# A minibinder against an extradiol dioxygenase

A proline on a short helix, flanked by valine and leucine, forms a hydrophobic knob on this extradiol dioxygenase from Rugosimonospora. Beside it lie strands that mix nonpolar and charged side chains. All structures here are computed, and every statement about binding rests on calculation rather than experiment.

Target sequence: MVDLKLYGIRLRVNEPGRPFRFYRDAMGLTSRAGREDEEFALFVDSEGTGVELVSHREDRQDAAQGRPADHTTLIFDTTNVHDKLSALREWGAEVVDEPTDIVPLGVRIARLRDPAGNLIELRQKLT

Starting binder, 87 residues: MVKVEITVVNGKITASGDVEELRKRLKDEALTLIAIYMRNFRDNKGKNFTATIELKETEEGPEVKVVLKNLDTGDTSTMTIELEPIR

Predicted structure:
């Protein structure tokens, strides 16, 4: 029984415009949210797999320490964030963000690192 | 016009406005996307902020505009979601 569905990935980018145009025009992905000059964008491929761009318009010299693993987040949907997170902790996951409910929008979100330090986000619909 | 304001302060999330209508009008995917946008803003800009969500009719069809504002610095971010017209 599969309790996880890979939604897609989130990429950290240093500016809005050029990465947006790359994924829209060179990669040919479909824009689903965000404008070229906005700090958040969602693209999808032909199967609906998501590629999110998150812009961090900050001085590159002031970024304290950008670990390579922090530039990409794997994003999964699950039916039970709490149960999944508890199980993953037993396998060496490091919780970065405990589950938080955004009740007005009906969503629960948590973030963790796998044992190698890669970022993972878990998302759950609340009924 | 449907408008919702969500306030996040010290981990407490409160909402005002047309919350039930917004949830009725938007698909789960859009609601989740707004939630993620808010979570990324919290992590990168600050933990005390508001999210103003407006569903507007435009010449190109309905759209959702989300404006996030850091309550401590005044920094803002905007995300626009274009909804397909329903036929």
């Amino acid at each position: 029984m599969v309790d996880l569905k890979l939604y897609g990935i989130r990429l950290r980018v240093n500016e809005p415009g050029r990465p947006f145009r790359f994924y829209r025009d060179a990669m040919g992905l479909t824009s689903r949210a965000g404008r070229e000059d906005e700090e958040f964008a969602l693209f999808v491929d032909s199967e609906g797999t998501g590629v999110e761009l998150v812009s961090h318009r900050e001085d590159r010299q002031d970024a304290a320490q950008g670990r390579p693993a922090d530039h990409t987040t794997l994003i999964f949907d699950t039916t039970n964030v709490h149960d999944k997170l508890s199980a993953l902790r037993e396998w060496g996951a490091e919780v970065v963000d405990e589950p938080t409910d955004i009740v007005p929008l009906g969503v629960r979100i948590a973030r963790l690192r796998d044992p190698a330090g890669n970022l993972i986000e878990l998302r759950q619909k609340l009924t | 016009m449907v408008k919702v304001e969500i306030t996040v302060v010290n981990g407490k999330i409160t909402a005002s406005g047309d919350v039930e209508e917004l949830r009725k009008r938007l698909k789960d995917e859009a609601l989740t996307l707004i939630a993620i946008y808010m979570r990324n803003f919290r992590d990168n800009k600050g933990k005390n902020f508001t999210a103003t969500i407006e569903l507007k009719e435009t010449e190109e069809g309905p759209e959702v505009k989300v404006v996030l504002k850091n309550l401590d610095t005044g920094d803002t971010s905007t995300m626009t979601i274009e909804l397909e017209p329903i036929r």

The binder's first two strands and first helix cup that proline, the target's Pro104. Its second helix lies across the target's Phe40, Val107 and Ile109, and its fifth strand runs alongside the target's Ala33 to Glu39. Each trial modifies the parent sequence, meaning the best design up to that point.

## The fifth strand and the flanks of the site

Trial 1 makes three substitutions in the binder's fifth strand: Ser77→Ala, Met79→Ile and Glu82→Lys. The original residues respectively hydrogen-bond to the target's Glu39, rest on its Phe40 and form a salt bridge with its Arg35. The set is expected to reduce affinity and is discarded. Ile79 keeps the contact with the ring, but both polar links disappear. Their loss, with a lysine brought near the target's Arg32, may explain the decline.

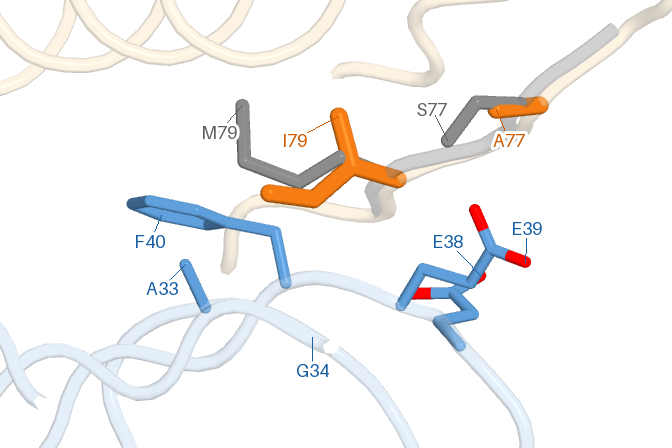
Met79→Ile and Ser77→Ala near the target's Glu39 and Phe40, with old side chains gray, new ones orange and target residues blue. Here and below, any dashes link polar atoms that lie close in one sampled model; the text counts only contacts that most of the models share.

In trial 2, Arg23→Val replaces a hydrogen-bond donor to the backbone of the target's Val103, Leu33→Val shortens a residue touching its Phe40 and Leu42, and Glu82→Tyr replaces the partner of its Arg35. The combination is predicted to be neutral, so the parent sequence stands. Tyr82 lies against the target's Arg32 and pairs with it backbone to backbone, perhaps offsetting the contacts surrendered at all three positions.

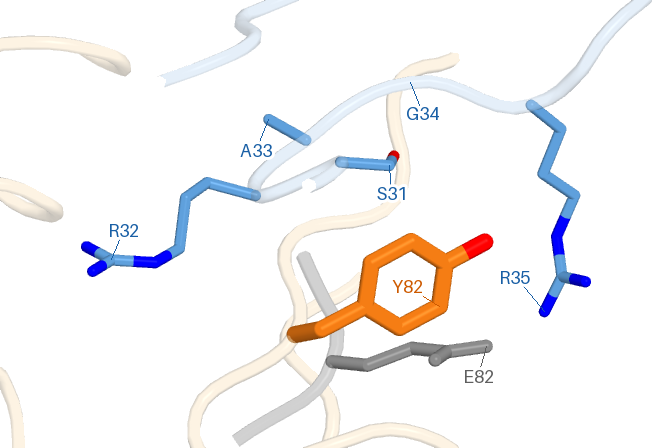
Glu82→Tyr beside the target's Arg32, Ala33 and Arg35.

Trial 3 combines Ile6→Tyr, Asp28→Tyr and Glu63→Gln. Ile6 touches the target's Pro104 and Leu105, while the two acids pair with its Lys125 and Arg35, respectively. A large reduction in affinity is expected, and none is kept. Both tyrosines find hydrogen bonds, but the salt bridges go, and the binder's Ile13, Ala15 and Val19 all leave the proline. A bulky ring at position 6 may pry open the cup, although it is not tested alone.

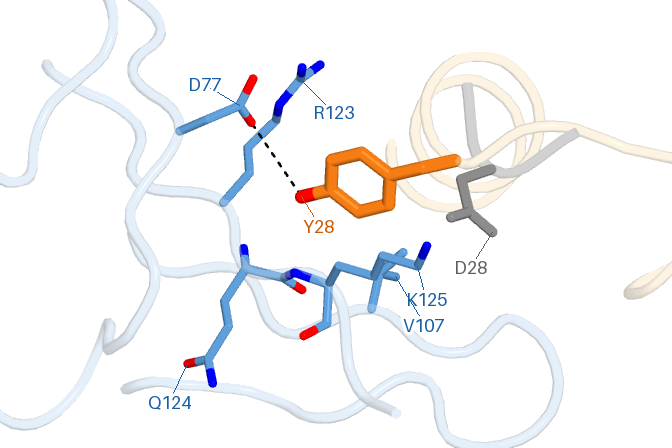
Asp28→Tyr among the target's Asp77, Val107, Gln124 and Lys125.

## The second helix and its surroundings

Trial 4 changes only Lys45→Tyr, at the far end of the second helix, where the lysine forms a salt bridge with the target's Glu39. The substitution is predicted to be beneficial and enters the parent sequence. Tyr45 hydrogen-bonds to the same glutamate and settles against both it and the target's His56. The likely advantage is that tyrosine keeps a polar link while covering more surface with a rigid ring.

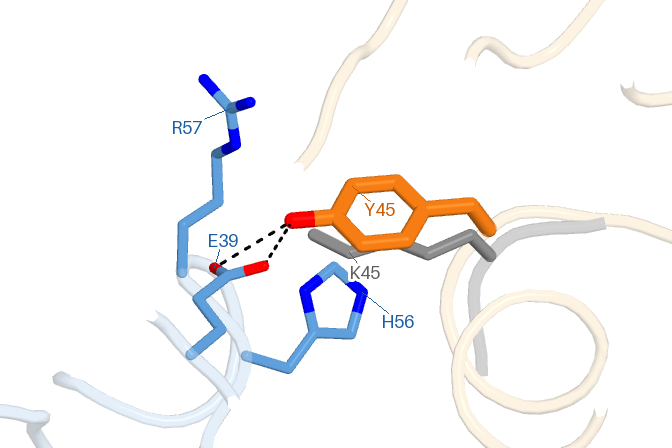
Lys45→Tyr beside the target's Glu39, His56 and Arg57.

Arg23→Leu, Thr32→Glu and Ile36→Pro make up trial 5. The arginine bonds to the target's Val103 backbone, the threonine touches its Val107 and Arg123, and the isoleucine its Phe40, Ile109 and Arg123. Affinity is expected to stay about the same, and the set is dropped. Leu23 meets the target's Pro104 and Leu105, Glu32 pairs with its Arg123 but approaches its Asp77, and Pro36 contacts its Arg10 and Phe40. These gains may mask the usual cost of proline within a helix.

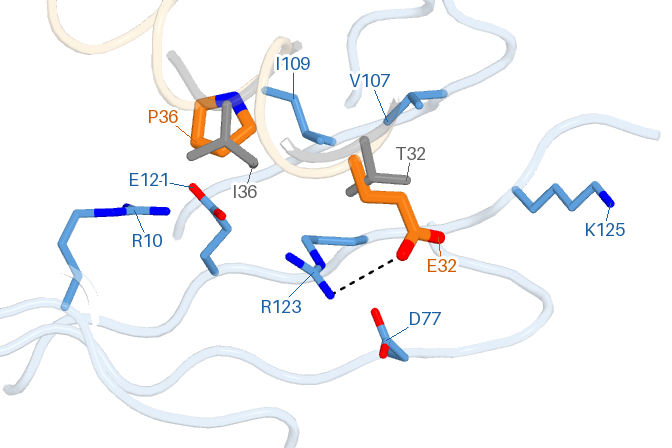
Ile36→Pro and Thr32→Glu facing the target's Arg10, Val107, Ile109 and Arg123.

Trial 6 tests Arg39→Ile in the second helix, where the arginine now lies against the target's Ile102 and Ile109. The predicted effect is neutral, and arginine stays. Ile39 touches the target's Thr100 instead, while the binder's Ala35 and Met38 pick up its Ile102. Neighbors apparently cover for the shorter side chain.

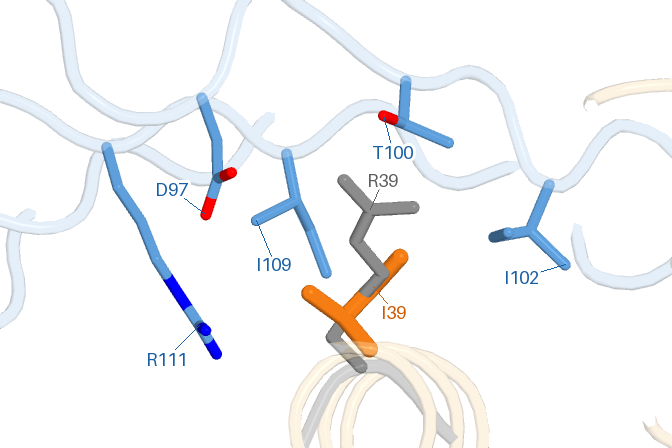
Arg39→Ile near the target's Thr100, Ile102 and Ile109.

Trial 7 alters the same helix with Tyr37→Leu, Arg39→Phe and Tyr45→Leu. These positions touch, in order, the target's Phe40, its Ile102 and Ile109, and its Glu39 and His56. The result is predicted to be strongly deleterious and is set aside. Leu37 still reaches the target's Phe40, and Phe39 contacts its Thr100, Ile109 and Arg111. Leu45, with no hydroxyl to offer, abandons the glutamate for the target's Arg60. Given trial 4, that loss is a plausible contributor, though the other substitutions may share the cost.

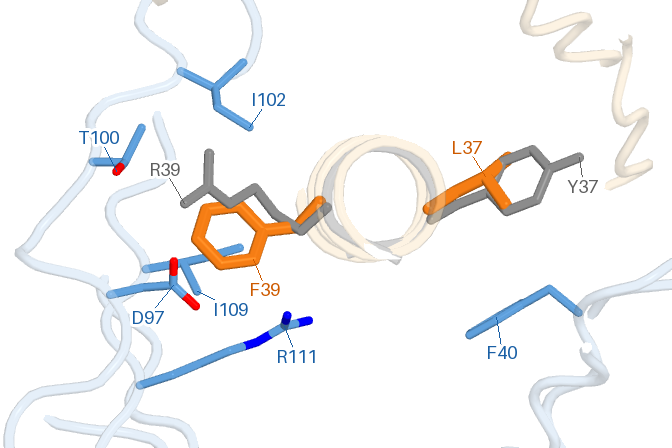
Arg39→Phe and Tyr37→Leu with the target's Phe40, Thr100, Ile109 and Arg111.

## The strand edge and the charged patch

Trial 8 brings together Thr32→Ser, Glu82→Phe and Pro85→Leu. Thr32 touches the target's Val107 and Arg123, Glu82 now only grazes its Arg35, and Pro85, in the binder's tail, has no lasting partner. Together they are expected to enhance affinity, and all three join the parent sequence. Ser32 retains only the target's Arg123. Phe82 spreads along the target's Arg32 to Arg35, and both it and Leu85 contact that Arg32 and form backbone hydrogen bonds with it. A longer, better covered strand edge is a reasonable explanation, but no single substitution can be credited.

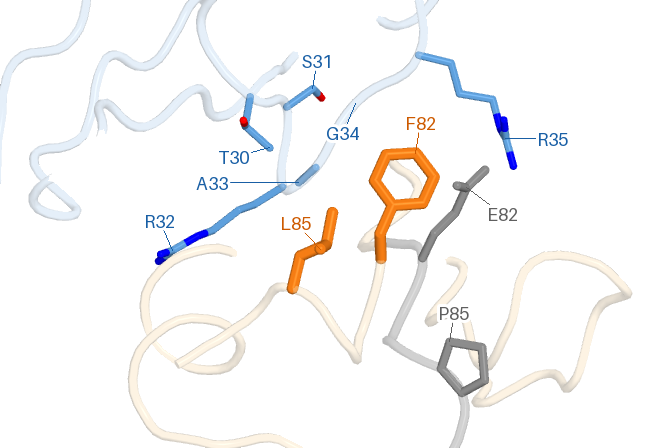
Glu82→Phe and Pro85→Leu along the target's Arg32, Ala33, Gly34 and Arg35.

Trial 9 introduces Arg23→Thr, Ser77→His and Ile81→Tyr. Arg23 engages the target's Val103 to Leu105, Ser77 bonds to its Glu39, and Ile81 rests on its Ala33. The trio is predicted to be neutral and is not retained. Thr23 touches only the target's Leu105, but His77 preserves the glutamate bond and reaches its Arg57, while Tyr81 adds a hydrogen bond to its Arg32. Gains along the strand may balance losses at the knob.

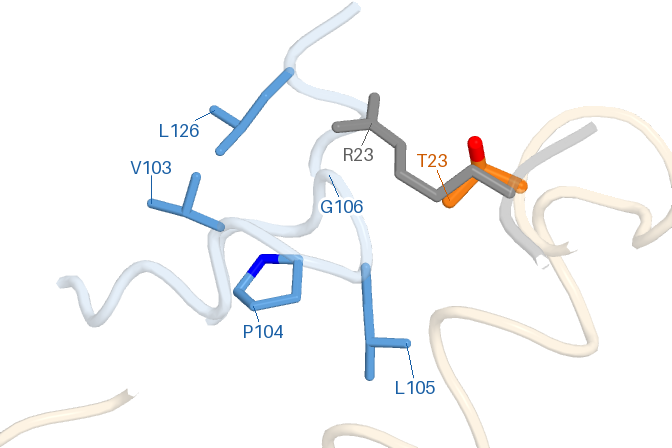
Arg23→Thr beside the target's Val103, Pro104 and Leu105.

Trial 10 reverses a charge with Arg39→Glu. In this parent sequence, the arginine bridges to the target's Asp97 and Glu121, touches its Ile109 and sits near its Arg10 and Arg111. Little change in affinity is expected, so arginine remains. The new glutamate contacts only the target's Ile102. Attraction and repulsion may nearly cancel in this mixed patch, consistent with the tolerance of isoleucine in trial 6.

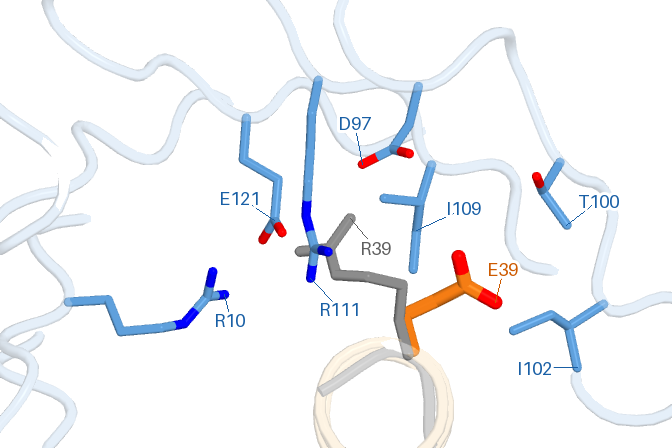
Arg39→Glu amid the target's Arg10, Asp97, Ile102, Arg111 and Glu121.

Thr76→Ser, in trial 11, trims a fifth-strand residue with no persistent target contact. It is predicted to be neutral and is left out. The serine merely brushes the target's Arg57, so the missing methyl group probably has little to do at the interface.

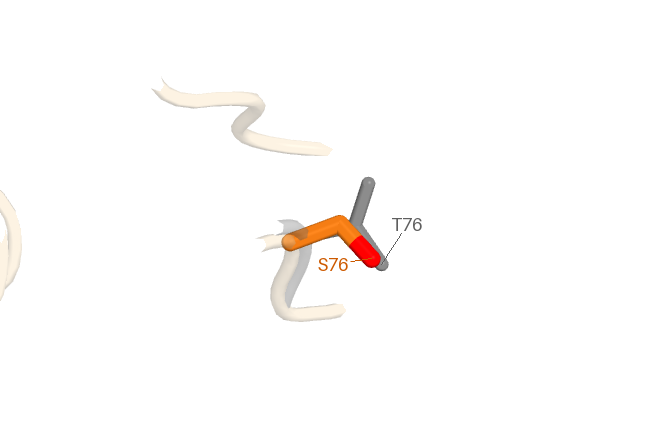
Thr76→Ser, with no target residue close enough to be drawn.

## Along the helical face

Trial 12 applies Asp28→Asn, Leu31→Tyr and Leu33→Phe early in the second helix. The aspartate pairs with the target's Lys125, Leu31 touches its Leu105, and Leu33 its Phe40 and Leu42. Affinity is expected to fall sharply, and the parent sequence is kept. Asn28 trades the salt bridge for a hydrogen bond, Tyr31 stays on the target's Leu105, and Phe33 extends to its Ala33 and Glu52. Meanwhile the binder's Arg23 loses its nonpolar contacts with the knob. The larger rings may disturb the helix's seating, or the lost charge may matter, as it might in trial 3.

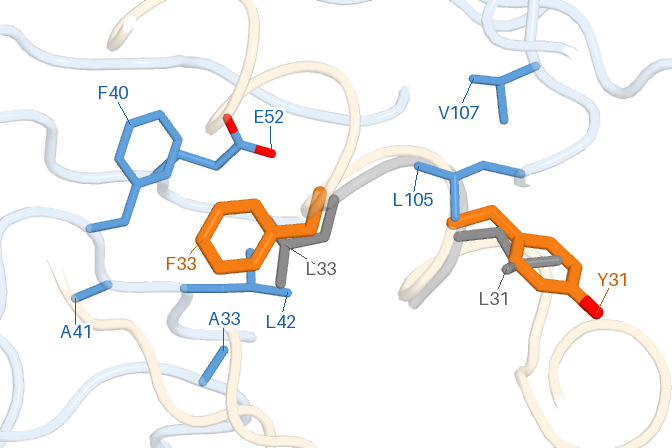
Leu33→Phe and Leu31→Tyr near the target's Phe40, Leu42, Glu52 and Leu105.

In trial 13, Met38→Lys, Asn40→Arg and Thr78→Glu add three charges. Met38 skims the target's Ile102 and Leu105, Asn40 rests on its Val54, and Thr78 lightly touches its Glu38 and Glu39. The prediction is strongly deleterious, and the set is rejected. Lys38 hydrogen-bonds to the target's Thr100 and Arg40 to its His56, while Glu78 remains near its Glu39. The binder's Arg23 and Glu29 lose hydrogen bonds to the target's Val103 and Tyr7. None of the new charges finds a salt bridge, so the cost of shedding their water may go unpaid.

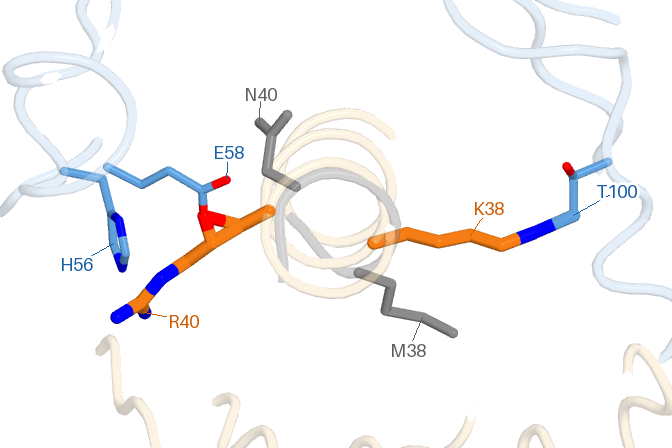
Asn40→Arg and Met38→Lys near the target's His56, Glu58 and Thr100, with the old binder laid onto the new pose.

Trial 14 places Leu31→Glu at a contact with the target's Leu105. Affinity is expected to hold roughly steady, and leucine stays. Glu31 maintains the contact, presumably through its methylene groups, with the carboxylate free to face water.

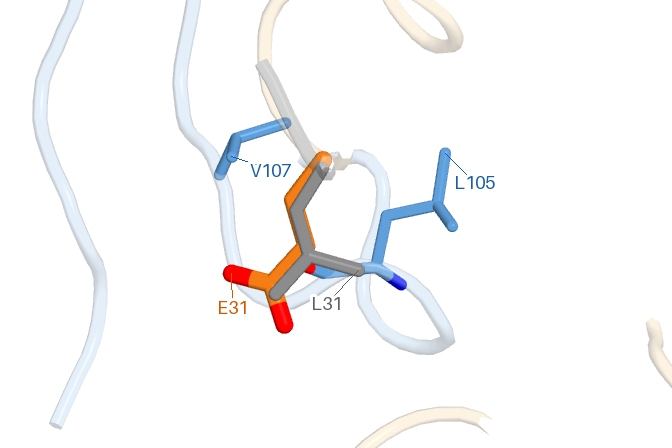
Leu31→Glu next to the target's Leu105 and Val107.

Trial 15 lengthens an acid through Asp43→Glu, where the aspartate pairs with the target's Arg111 and lies near its Asp97. This is predicted to be neutral and is not adopted. Glu43 reproduces both relationships, suggesting that either length fits, although the binder's Arg39 and Arg42 lose their bridges to the target's Asp97.

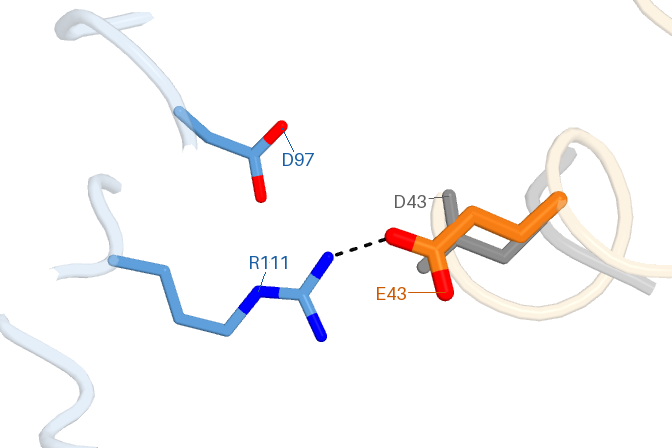
Asp43→Glu with the target's Asp97 and Arg111.

## The proline cup and the rim

Trial 16 makes Ile6→Met in the first strand, against the target's Pro104 and Leu105. No appreciable shift in affinity is expected, so isoleucine remains. Methionine touches the same two residues, probably because its flexible nonpolar chain adapts to the available space.

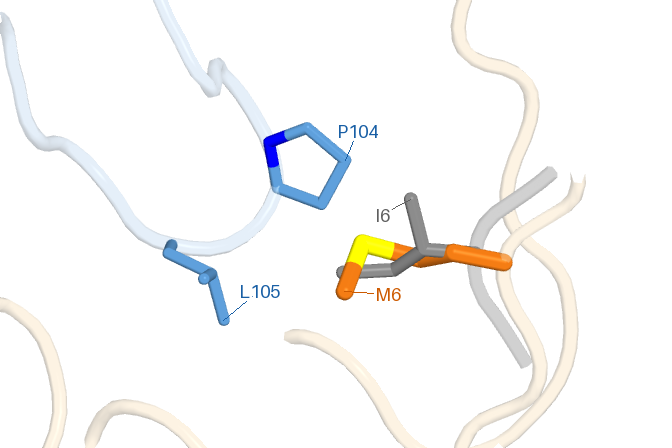
Ile6→Met against the target's Pro104 and Leu105.

Trial 17 joins Ile6→Val, Leu22→Gln and Phe82→Leu. Ile6 contacts the target's Pro104 and Leu105, Leu22 in the first helix grazes that leucine, and Phe82 covers the target's Arg32 to Arg35. Predicted to be deleterious, the set is discarded. Val6 reaches only the proline, and neither Gln22 nor Leu82 holds a stable contact. The backbone bond at position 82 goes too. Thinner coverage at both ends of the interface probably accounts for the result.

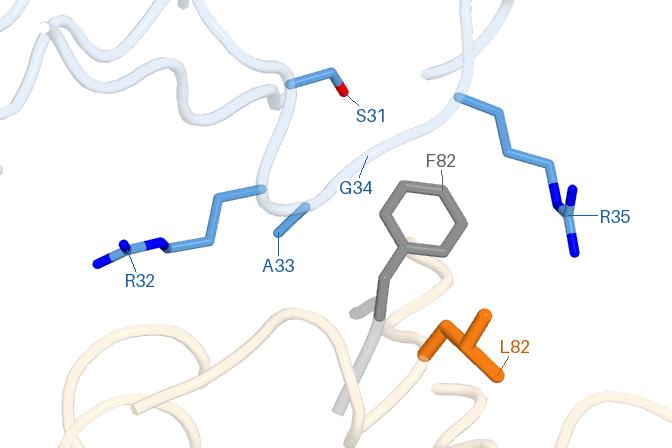
Phe82→Leu beside the target's Arg32, Ala33, Gly34 and Arg35.

Trial 18 combines Arg42→Trp, Glu63→Ala and Ile86→Met. Arg42 pairs with the target's Asp97 close to its Arg111, Glu63 in the fourth strand pairs with its Arg35, and Ile86 touches its Arg32. The overall prediction is neutral, leaving the parent sequence unchanged. Trp42 lies on the target's Thr100, Ala63 loses contact, and Met86 keeps its partner. The two lost salt bridges may be worth little at the rim, or the tryptophan may compensate.

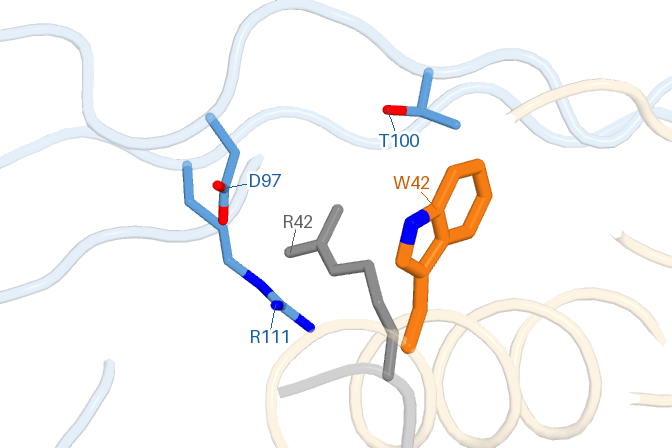
Arg42→Trp near the target's Asp97, Thr100 and Arg111.

## What the target asks of a binder

The best design is that of trial 8, carrying Thr32→Ser, Lys45→Tyr, Glu82→Phe and Pro85→Leu. Its interface is modelled with confidence, and it is expected to have higher affinity than the starting binder.

Final sequence: MVKVEITVVNGKITASGDVEELRKRLKDEALSLIAIYMRNFRDNYGKNFTATIELKETEEGPEVKVVLKNLDTGDTSTMTIFLELIR

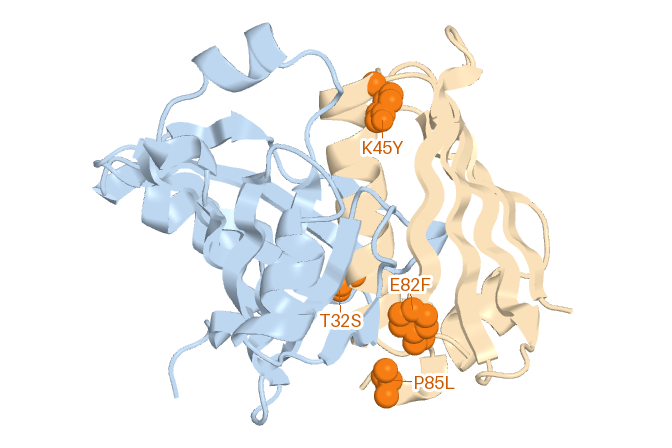
The final complex, with the target pale blue, the binder pale orange and side chains that differ from the start as orange spheres.

The predictions favor a nonpolar cup around the target's Pro104 and Leu105, built from binder positions 6, 13, 15 and 19, with isoleucine or methionine at 6. The binder's Leu33, Ile36, Tyr37 and Met79 supply a second hydrophobic cluster around the target's Phe40. Tyrosine at binder position 45, offering a ring and a hydrogen bond to the target's Glu39, has the clearest individual support. Along the target's Arg32 to Arg35, the predictions favor backbone pairing covered by Phe82 and Leu85, a benefit seen only in combination with Ser32.

Binder positions 31, 39, 43 and 76 tolerate the single substitutions tried. Asp28 is worth keeping opposite the target's Lys125, since both sets that replace it fare much worse. On the evidence of combined substitutions, the predictions discourage extra aromatic bulk at binder positions 6, 31 and 33, unpaired charges at 38, 40 and 78, and leucine in place of the rings at 37, 45 and 82.